Client: How does a helix grip a site that mixes greasy side chains with polar backbone and a few charges? The target is large ribosomal subunit protein uL23 from Methylobacterium radiotolerans.

Target sequence: MSADPRHYDIVVSPVITEKATNLTEQNKVVFRVAPKATKPQIKEAVEKLFDVKVTAVNTLVTKGKKKIFRGLRGQRSDVKKAIVTLAEGHTIDVTTGL

Starting minibinder: DEDEEEFRRLSKAIRQNMLIWAIFMIRRALRKYGMSPDEAYAYLEREVKREVRSEKARRVLIHLIKKLIRAVKRNQ

Folding the sequences together gives this model.
Amino acid sequence: MSADPRHYDIVVSPVITEKATNLTEQNKVVFRVAPKATKPQIKEAVEKLFDVKVTAVNTLVTKGKKKIFRGLRGQRSDVKKAIVTLAEGHTIDVTTGL
Amino acid sequence: DEDEEEFRRLSKAIRQNMLIWAIFMIRRALRKYGMSPDEAYAYLEREVKREVRSEKARRVLIHLIKKLIRAVKRNQ
Repeated sequence: MSADPRHYDIVVSPVITEKATNLTEQNKVVFRVAPKATKPQIKEAVEKLFDVKVTAVNTLVTKGKKKIFRGLRGQRSDVKKAIVTLAEGHTIDVTTGL
Repeated sequence: DEDEEEFRRLSKAIRQNMLIWAIFMIRRALRKYGMSPDEAYAYLEREVKREVRSEKARRVLIHLIKKLIRAVKRNQ
């Protein structure tokens, strides 16, 4: 099954900070997700996008900066992140390319 | 290639996370946004420069994105 475009509405991007990288060793991957995304939606999206089984989803929200200049690009909204735990033996496959 | 060598010197965890990021972002550009491979490369180069603080990380990510986009074009 190919991913539904709506899964990309739920999962925005992976997070590649050093903290997120350390979690990879624990079979956890961090994603930036839509602010309104629920844990079941995130689980489904990650499972379908990466063809893996997810055993846990933990979410957190980082408050965005106040808008200083109306109409200017670059403002930051609140950022929701999800720490997604993959089932043992499941990894996101990076060897096959696109 | 100097950027490929720099990538290989990174830890396995960092390399894997960079690859996950690049593959996901290219797929999103192509599949959700309907971009051509060339449009995706231009878009993602701008995103990396905007979002990634480390100059070294930016160069390596742009290198990875370029390689992956070239592979996409060869399979078309």

Consultant: It has to bury the greasy parts without stranding polar groups. Structures and outcomes here are computed, not measured, with each effect judged by comparing predicted interfaces. Swaps are always in the binder, and each trial is compared with the best design so far, the reference.

Client: What does Ile20Leu+Lys32Arg do? Ile20 rests on the target's Pro14 and Ile92, while Lys32 contacts Tyr8, hydrogen-bonds to its backbone and pairs with Asp9.

Consultant: The modelled interaction gets stronger, so this becomes the reference. Leu20 meets the target's Pro14, Phe50 and Val94. Arg32 loses the hydrogen bond but keeps the salt bridge and adds Pro5. Either swap may improve the fit.

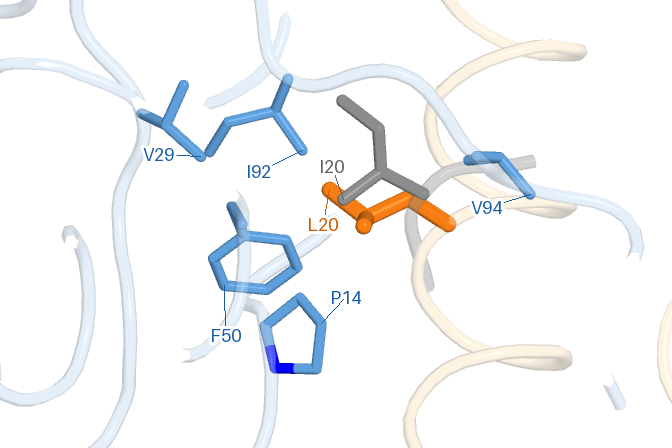
Ile20Leu near the target's Pro14, Phe50 and Val94, with the old side chain gray, the new orange and target residues blue. Throughout, dashed lines are the polar contacts of just the one model drawn; a bond that most other predictions lack is treated as absent in the text.

Client: And Ile14Val+Phe24Met+Met25Ala? Ile14 grazes the target's Thr21, Met25 touches Ser13, and Phe24 spans Tyr8, Val11 through Pro14, and Phe50.

Consultant: The modelled interaction is far weaker. Val14 changes little, Ala25 has no lasting contact, and Met24 gains the target's Phe31 but loses Tyr8 and Val12. Reduced coverage is a plausible cause, though no single swap can be blamed.

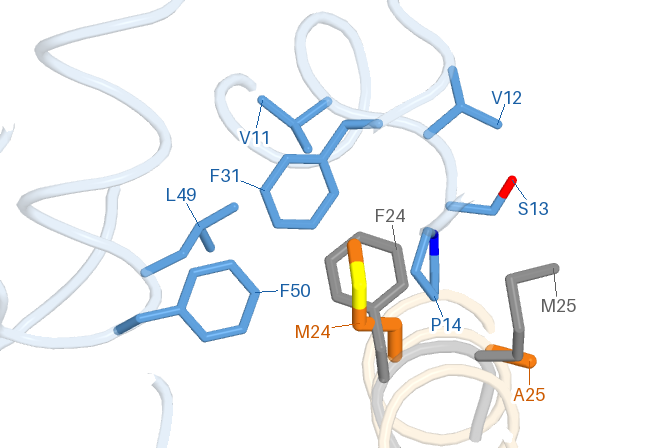
Phe24Met and Met25Ala with the target's Val11 through Pro14 and Phe50.

Client: What about Arg31Ile+Glu55Arg? Arg31 brushes the target's Tyr8 and Leu98, and Glu55 has no regular partner.

Consultant: Predicted strength holds about level, so the reference stays. Ile31 settles against the target's Tyr8, Arg55 finds nothing, and several contacts with Leu98 fade. Gains and losses may cancel.

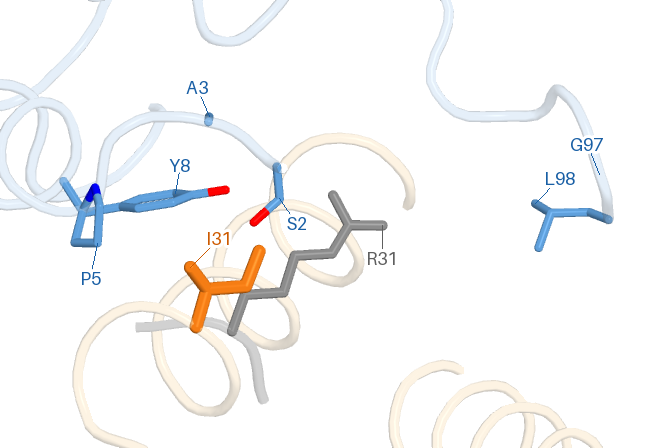
Arg31Ile near the target's Tyr8 and Leu98.

Client: Leu68 lies against the target's Leu98. What happens with Leu68Met?

Consultant: It strengthens the modelled interaction and is carried forward. Yet Met68 only skims that leucine, and the binder's Leu20 loses the target's Val94, so the contacts don't explain the gain.

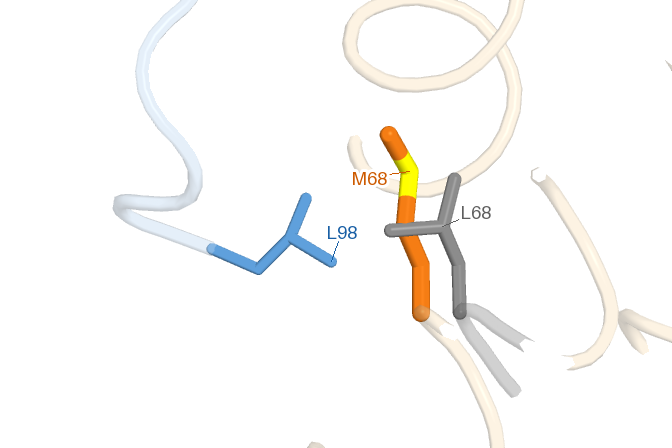
Leu68Met beside the target's Leu98.

Client: How does Arg28His+Tyr33His fare? Arg28 hydrogen-bonds to the backbone of the target's Tyr8 and leans on Tyr8 and Val12. Tyr33 is just within reach of Asp9.

Consultant: Much weaker, in the model. His28 retains only the packing on Tyr8, and His33 has no stable contact. Histidine may be too short to replace arginine's backbone bond, though the second swap could contribute.

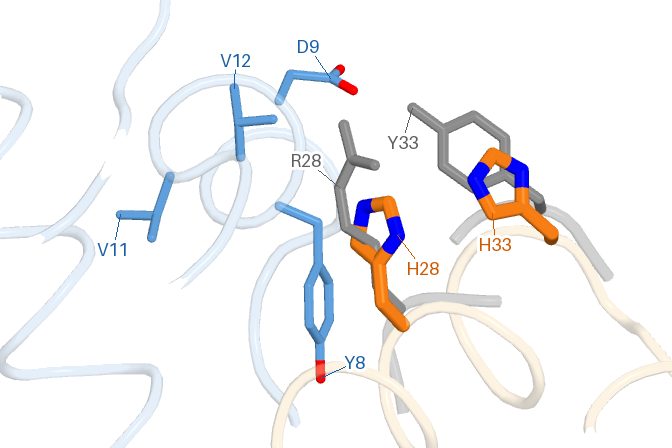
Arg28His and Tyr33His with the target's Tyr8, Asp9 and Val12.

Client: Take Phe24Val alone, at the ring that covers the target's Tyr8, Val11 through Pro14, and Phe50.

Consultant: The modelled interaction weakens. Val24 reaches only Pro14 and Phe50 of that set. This patch seems to need a broad side chain to shield it from water.

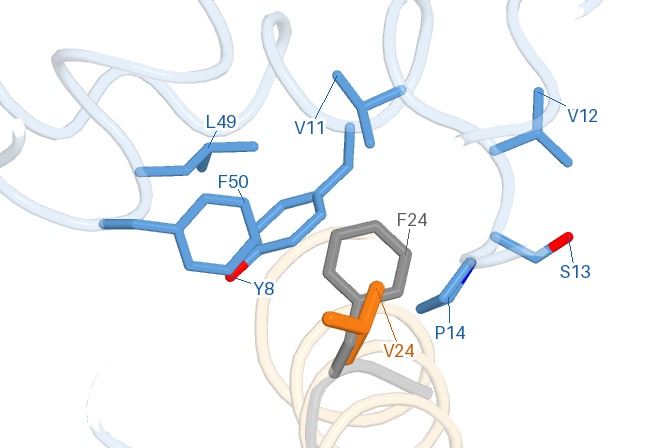
Phe24Val with the target's Tyr8, Val11 through Pro14, and Phe50.

Client: What of Ile14Leu+Ile26Leu+Arg28Gln? Ile14 brushes the target's Thr21, Ile26 sits on Leu98, and Arg28 holds Tyr8 and Val12.

Consultant: Predicted binding falls sharply. Leu14 packs against Thr21, but Leu26 leaves Leu98 and Gln28 merely skims Val11 and Val12. The binder's Arg27 also loses its bond to the target's Gly97 backbone. Losses in both regions probably add up.

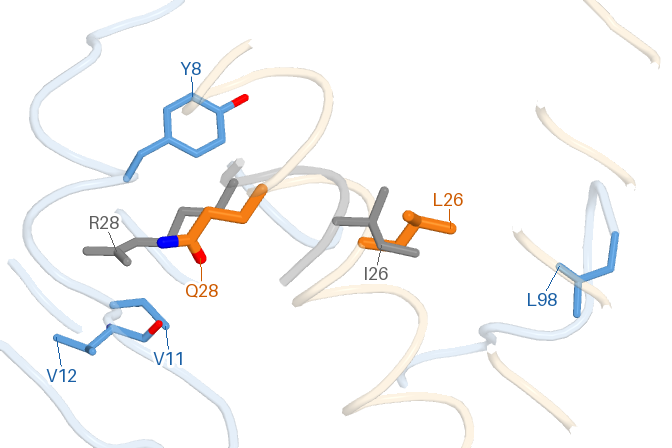
Arg28Gln and Ile26Leu with the target's Tyr8, Val12 and Leu98.

Client: And Arg28Val by itself, at that same contact with the target's Tyr8 and Val12?

Consultant: The modelled interaction becomes much weaker. Val28 still touches Tyr8, but loses Val12, and its side chain cannot hydrogen-bond. This lone swap suggests that the position needs both reach and a hydrogen-bond donor.

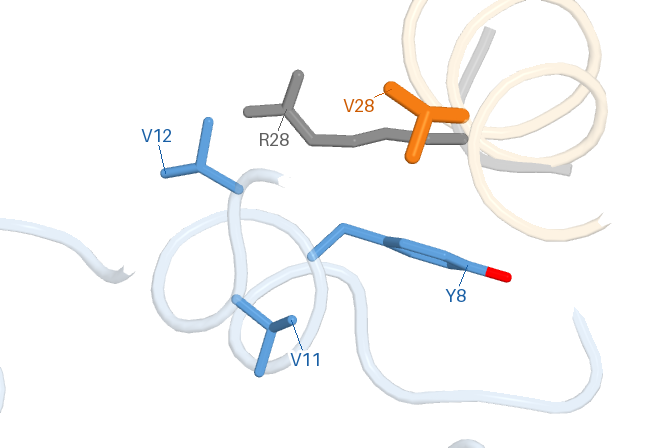
Arg28Val near the target's Tyr8, Val11 and Val12.

Client: Arg27 hydrogen-bonds to the backbone of the target's Gly97. What does Arg27Trp give?

Consultant: A large drop in modelled strength. Trp27 lies against the target's Met1 and Tyr8 instead, while the binder's Ile26 and Val72 lose Leu98. Arginine appears to hold the target's tail in place, a job the bulky ring does not take over.

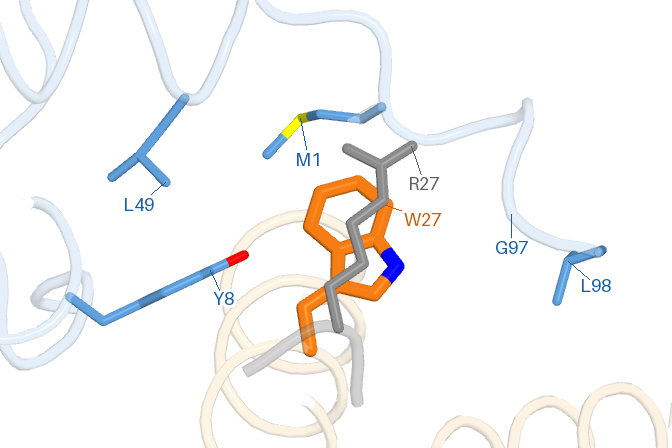
Arg27Trp with the target's Met1, Tyr8, Gly97 and Leu98.

Client: What about Arg31Ile alone, where arginine lightly touches the target's Tyr8 and Leu98?

Consultant: The modelled interaction is essentially unchanged, and the swap is not kept. Ile31 again rests on Tyr8. This position seems to tolerate either a charged or a greasy side chain.

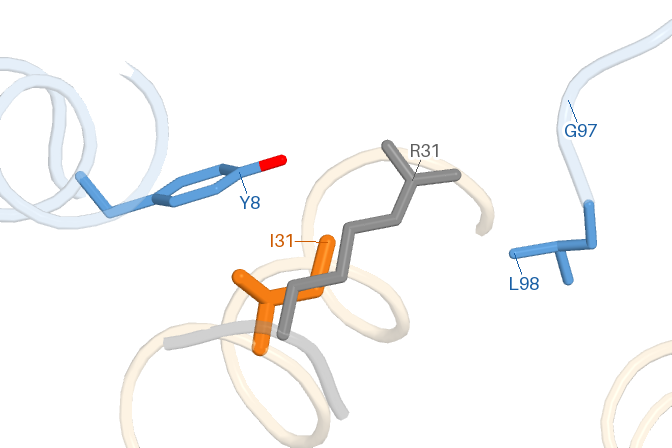
Arg31Ile with the target's Tyr8, Gly97 and Leu98.

Client: And Gln16Arg+Arg27Glu? Gln16 grazes the target's Val94, and Arg27 bonds to the Gly97 backbone.

Consultant: The pair greatly weakens the modelled interaction. Arg16 packs against Val94 and bonds to the target's Ile92 backbone, but Glu27 only brushes Tyr8, and Leu98 contacts slip again. Glutamate cannot donate a hydrogen bond to a carbonyl, so the lost arginine is the likelier cause, as with tryptophan.

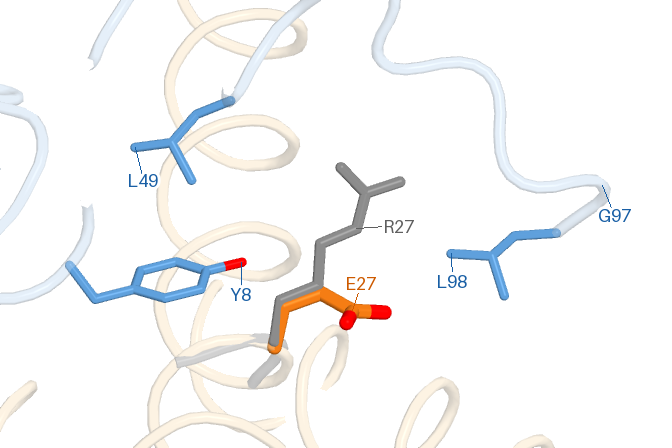
Arg27Glu near the target's Tyr8, Gly97 and Leu98.

Client: How about Gln16Arg+Trp21Arg+Met25Leu? Gln16 skims the target's Val94, Trp21 covers Pro14 and Ile16, and Met25 touches Ser13.

Consultant: The modelled interaction comes out far weaker. The binder has no reliable placement, so new contacts cannot be read. Putting a charge where a ring covered nonpolar surface could be costly, but that is conjecture.

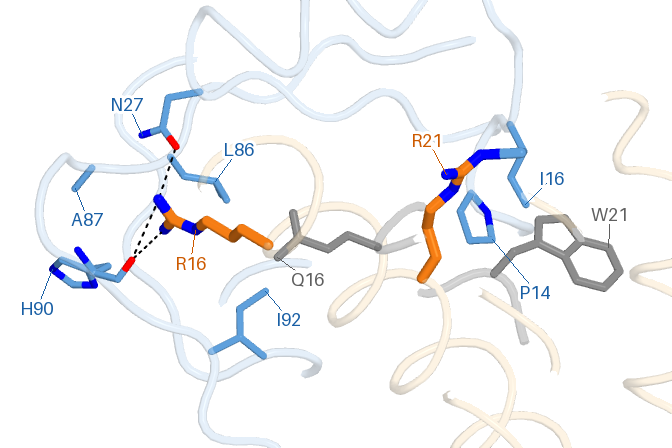
Trp21Arg and Gln16Arg with the target's Pro14, Ile16 and Ile92.

Client: What comes of Asn17Ser+Arg28Lys+Arg32Asn? Asn17 hydrogen-bonds to the target's Thr21, Arg28 holds Tyr8 and Val12, and the binder's Arg32 meets Pro5, Tyr8 and Asp9.

Consultant: Modelled binding gets weaker. Ser17 bonds instead to the target's backbone at Val15 and Thr17, Lys28 bonds to the Val12 backbone, and Asn32 keeps the packing without the salt bridge. Lysine may partly stand in for arginine, since the other trials changing position 28 fare worse, but the three effects cannot be separated.

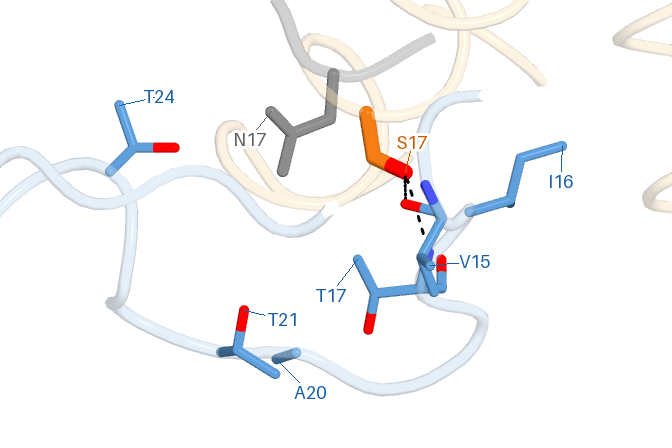
Asn17Ser with the target's Val15, Thr17 and Thr21.

Client: And Ile14Met+Glu51Gln+Ile65Val? Ile14 just reaches the target's Thr21, while Glu51 and Ile65 make no consistent contact.

Consultant: Together they make the modelled interaction stronger, giving a new reference. Met14 packs against Thr21, Gln51 brushes the target's Ser13, Pro14 and Arg32, and Val65 stays clear. The binder's Leu20 also picks up the target's Ile92. Closer packing may help, though no swap earns the credit alone.

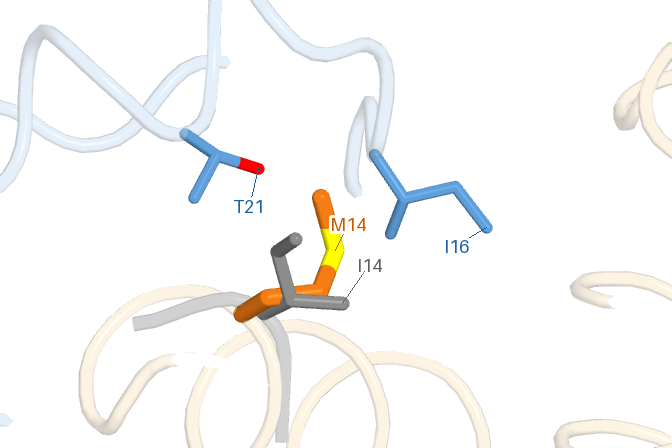
Ile14Met beside the target's Ile16 and Thr21.

Client: What about Gln16Met+Phe24Ile+Gln51Glu? Gln16 grazes the target's Val94, Phe24 spans the patch from Tyr8 to Pro14 plus Phe50, and Gln51 skims Ser13, Pro14 and Arg32.

Consultant: Predicted strength drops steeply. Met16 makes only light contacts, while Glu51 gains a hydrogen bond to the target's Ser13 and a salt bridge to its Arg32. Ile24, however, touches just Pro14, Phe31 and Phe50. As with methionine and valine there, losing the ring probably outweighs any gains.

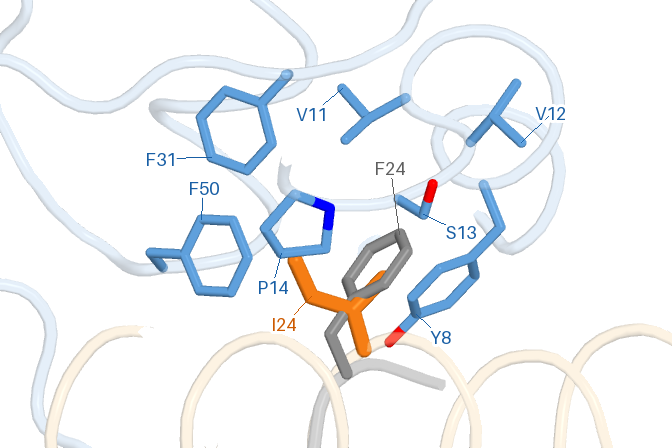
Phe24Ile with the target's Tyr8, Pro14, Phe31 and Phe50.

Client: Leu19 rests on the target's Val94. What does Leu19Arg do?

Consultant: The modelled interaction stays about the same, and so does the reference. Arg19 still packs against Val94, perhaps using the carbon stretch of its side chain as leucine's substitute.

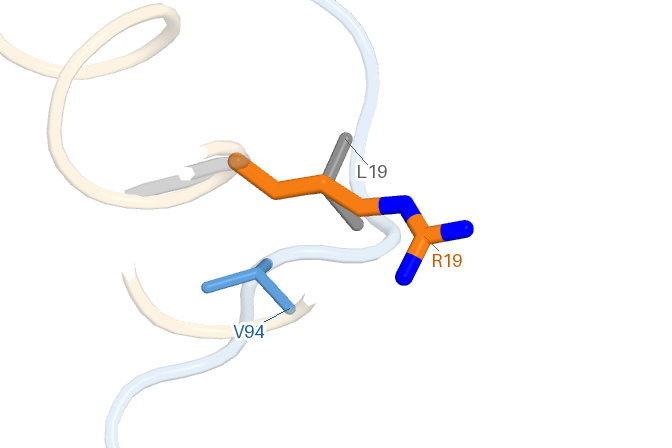
Leu19Arg beside the target's Val94.

Client: Which design comes out best?

Consultant: The one carrying Ile14Met+Ile20Leu+Lys32Arg+Glu51Gln+Ile65Val+Leu68Met. Its modelled interaction is far stronger than the starting design's, and its interface is predicted with confidence.

Final sequence: DEDEEEFRRLSKAMRQNMLLWAIFMIRRALRRYGMSPDEAYAYLEREVKRQVRSEKARRVLIHLVKKMIRAVKRNQ

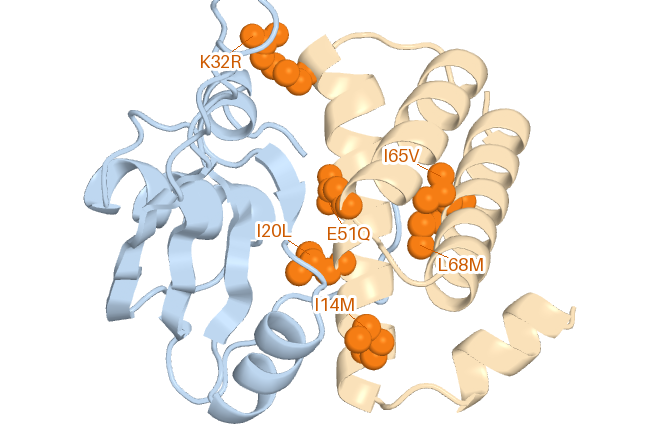
The final complex, with the target pale blue, the binder pale orange and side chains that differ from the start as orange spheres.

Client: So what does this target want from a binder?

Consultant: The predictions favor a helix with a nonpolar face and long hydrogen-bond donors beside it. The binder's Phe24 supplies a broad ring over the target's Val11 through Pro14, Tyr8 and Phe50. Arg27 and Arg28 reach the target's backbone at Gly97 and Tyr8. Single swaps support all three choices.

With less direct evidence, they favor nonpolar Leu20 and Trp21 around the target's Pro14, Ile23 and Ile26 on its Leu98, Met14 and Asn17 at its Thr21, and a positive residue at binder position 32 facing its Asp9. Met68 is favored for unclear reasons, and binder positions 19 and 31 look tolerant.

They argue against shrinking Phe24, shortening Arg28, or putting a bulky ring or an acid in place of Arg27. New contacts elsewhere never make up for those losses in these models.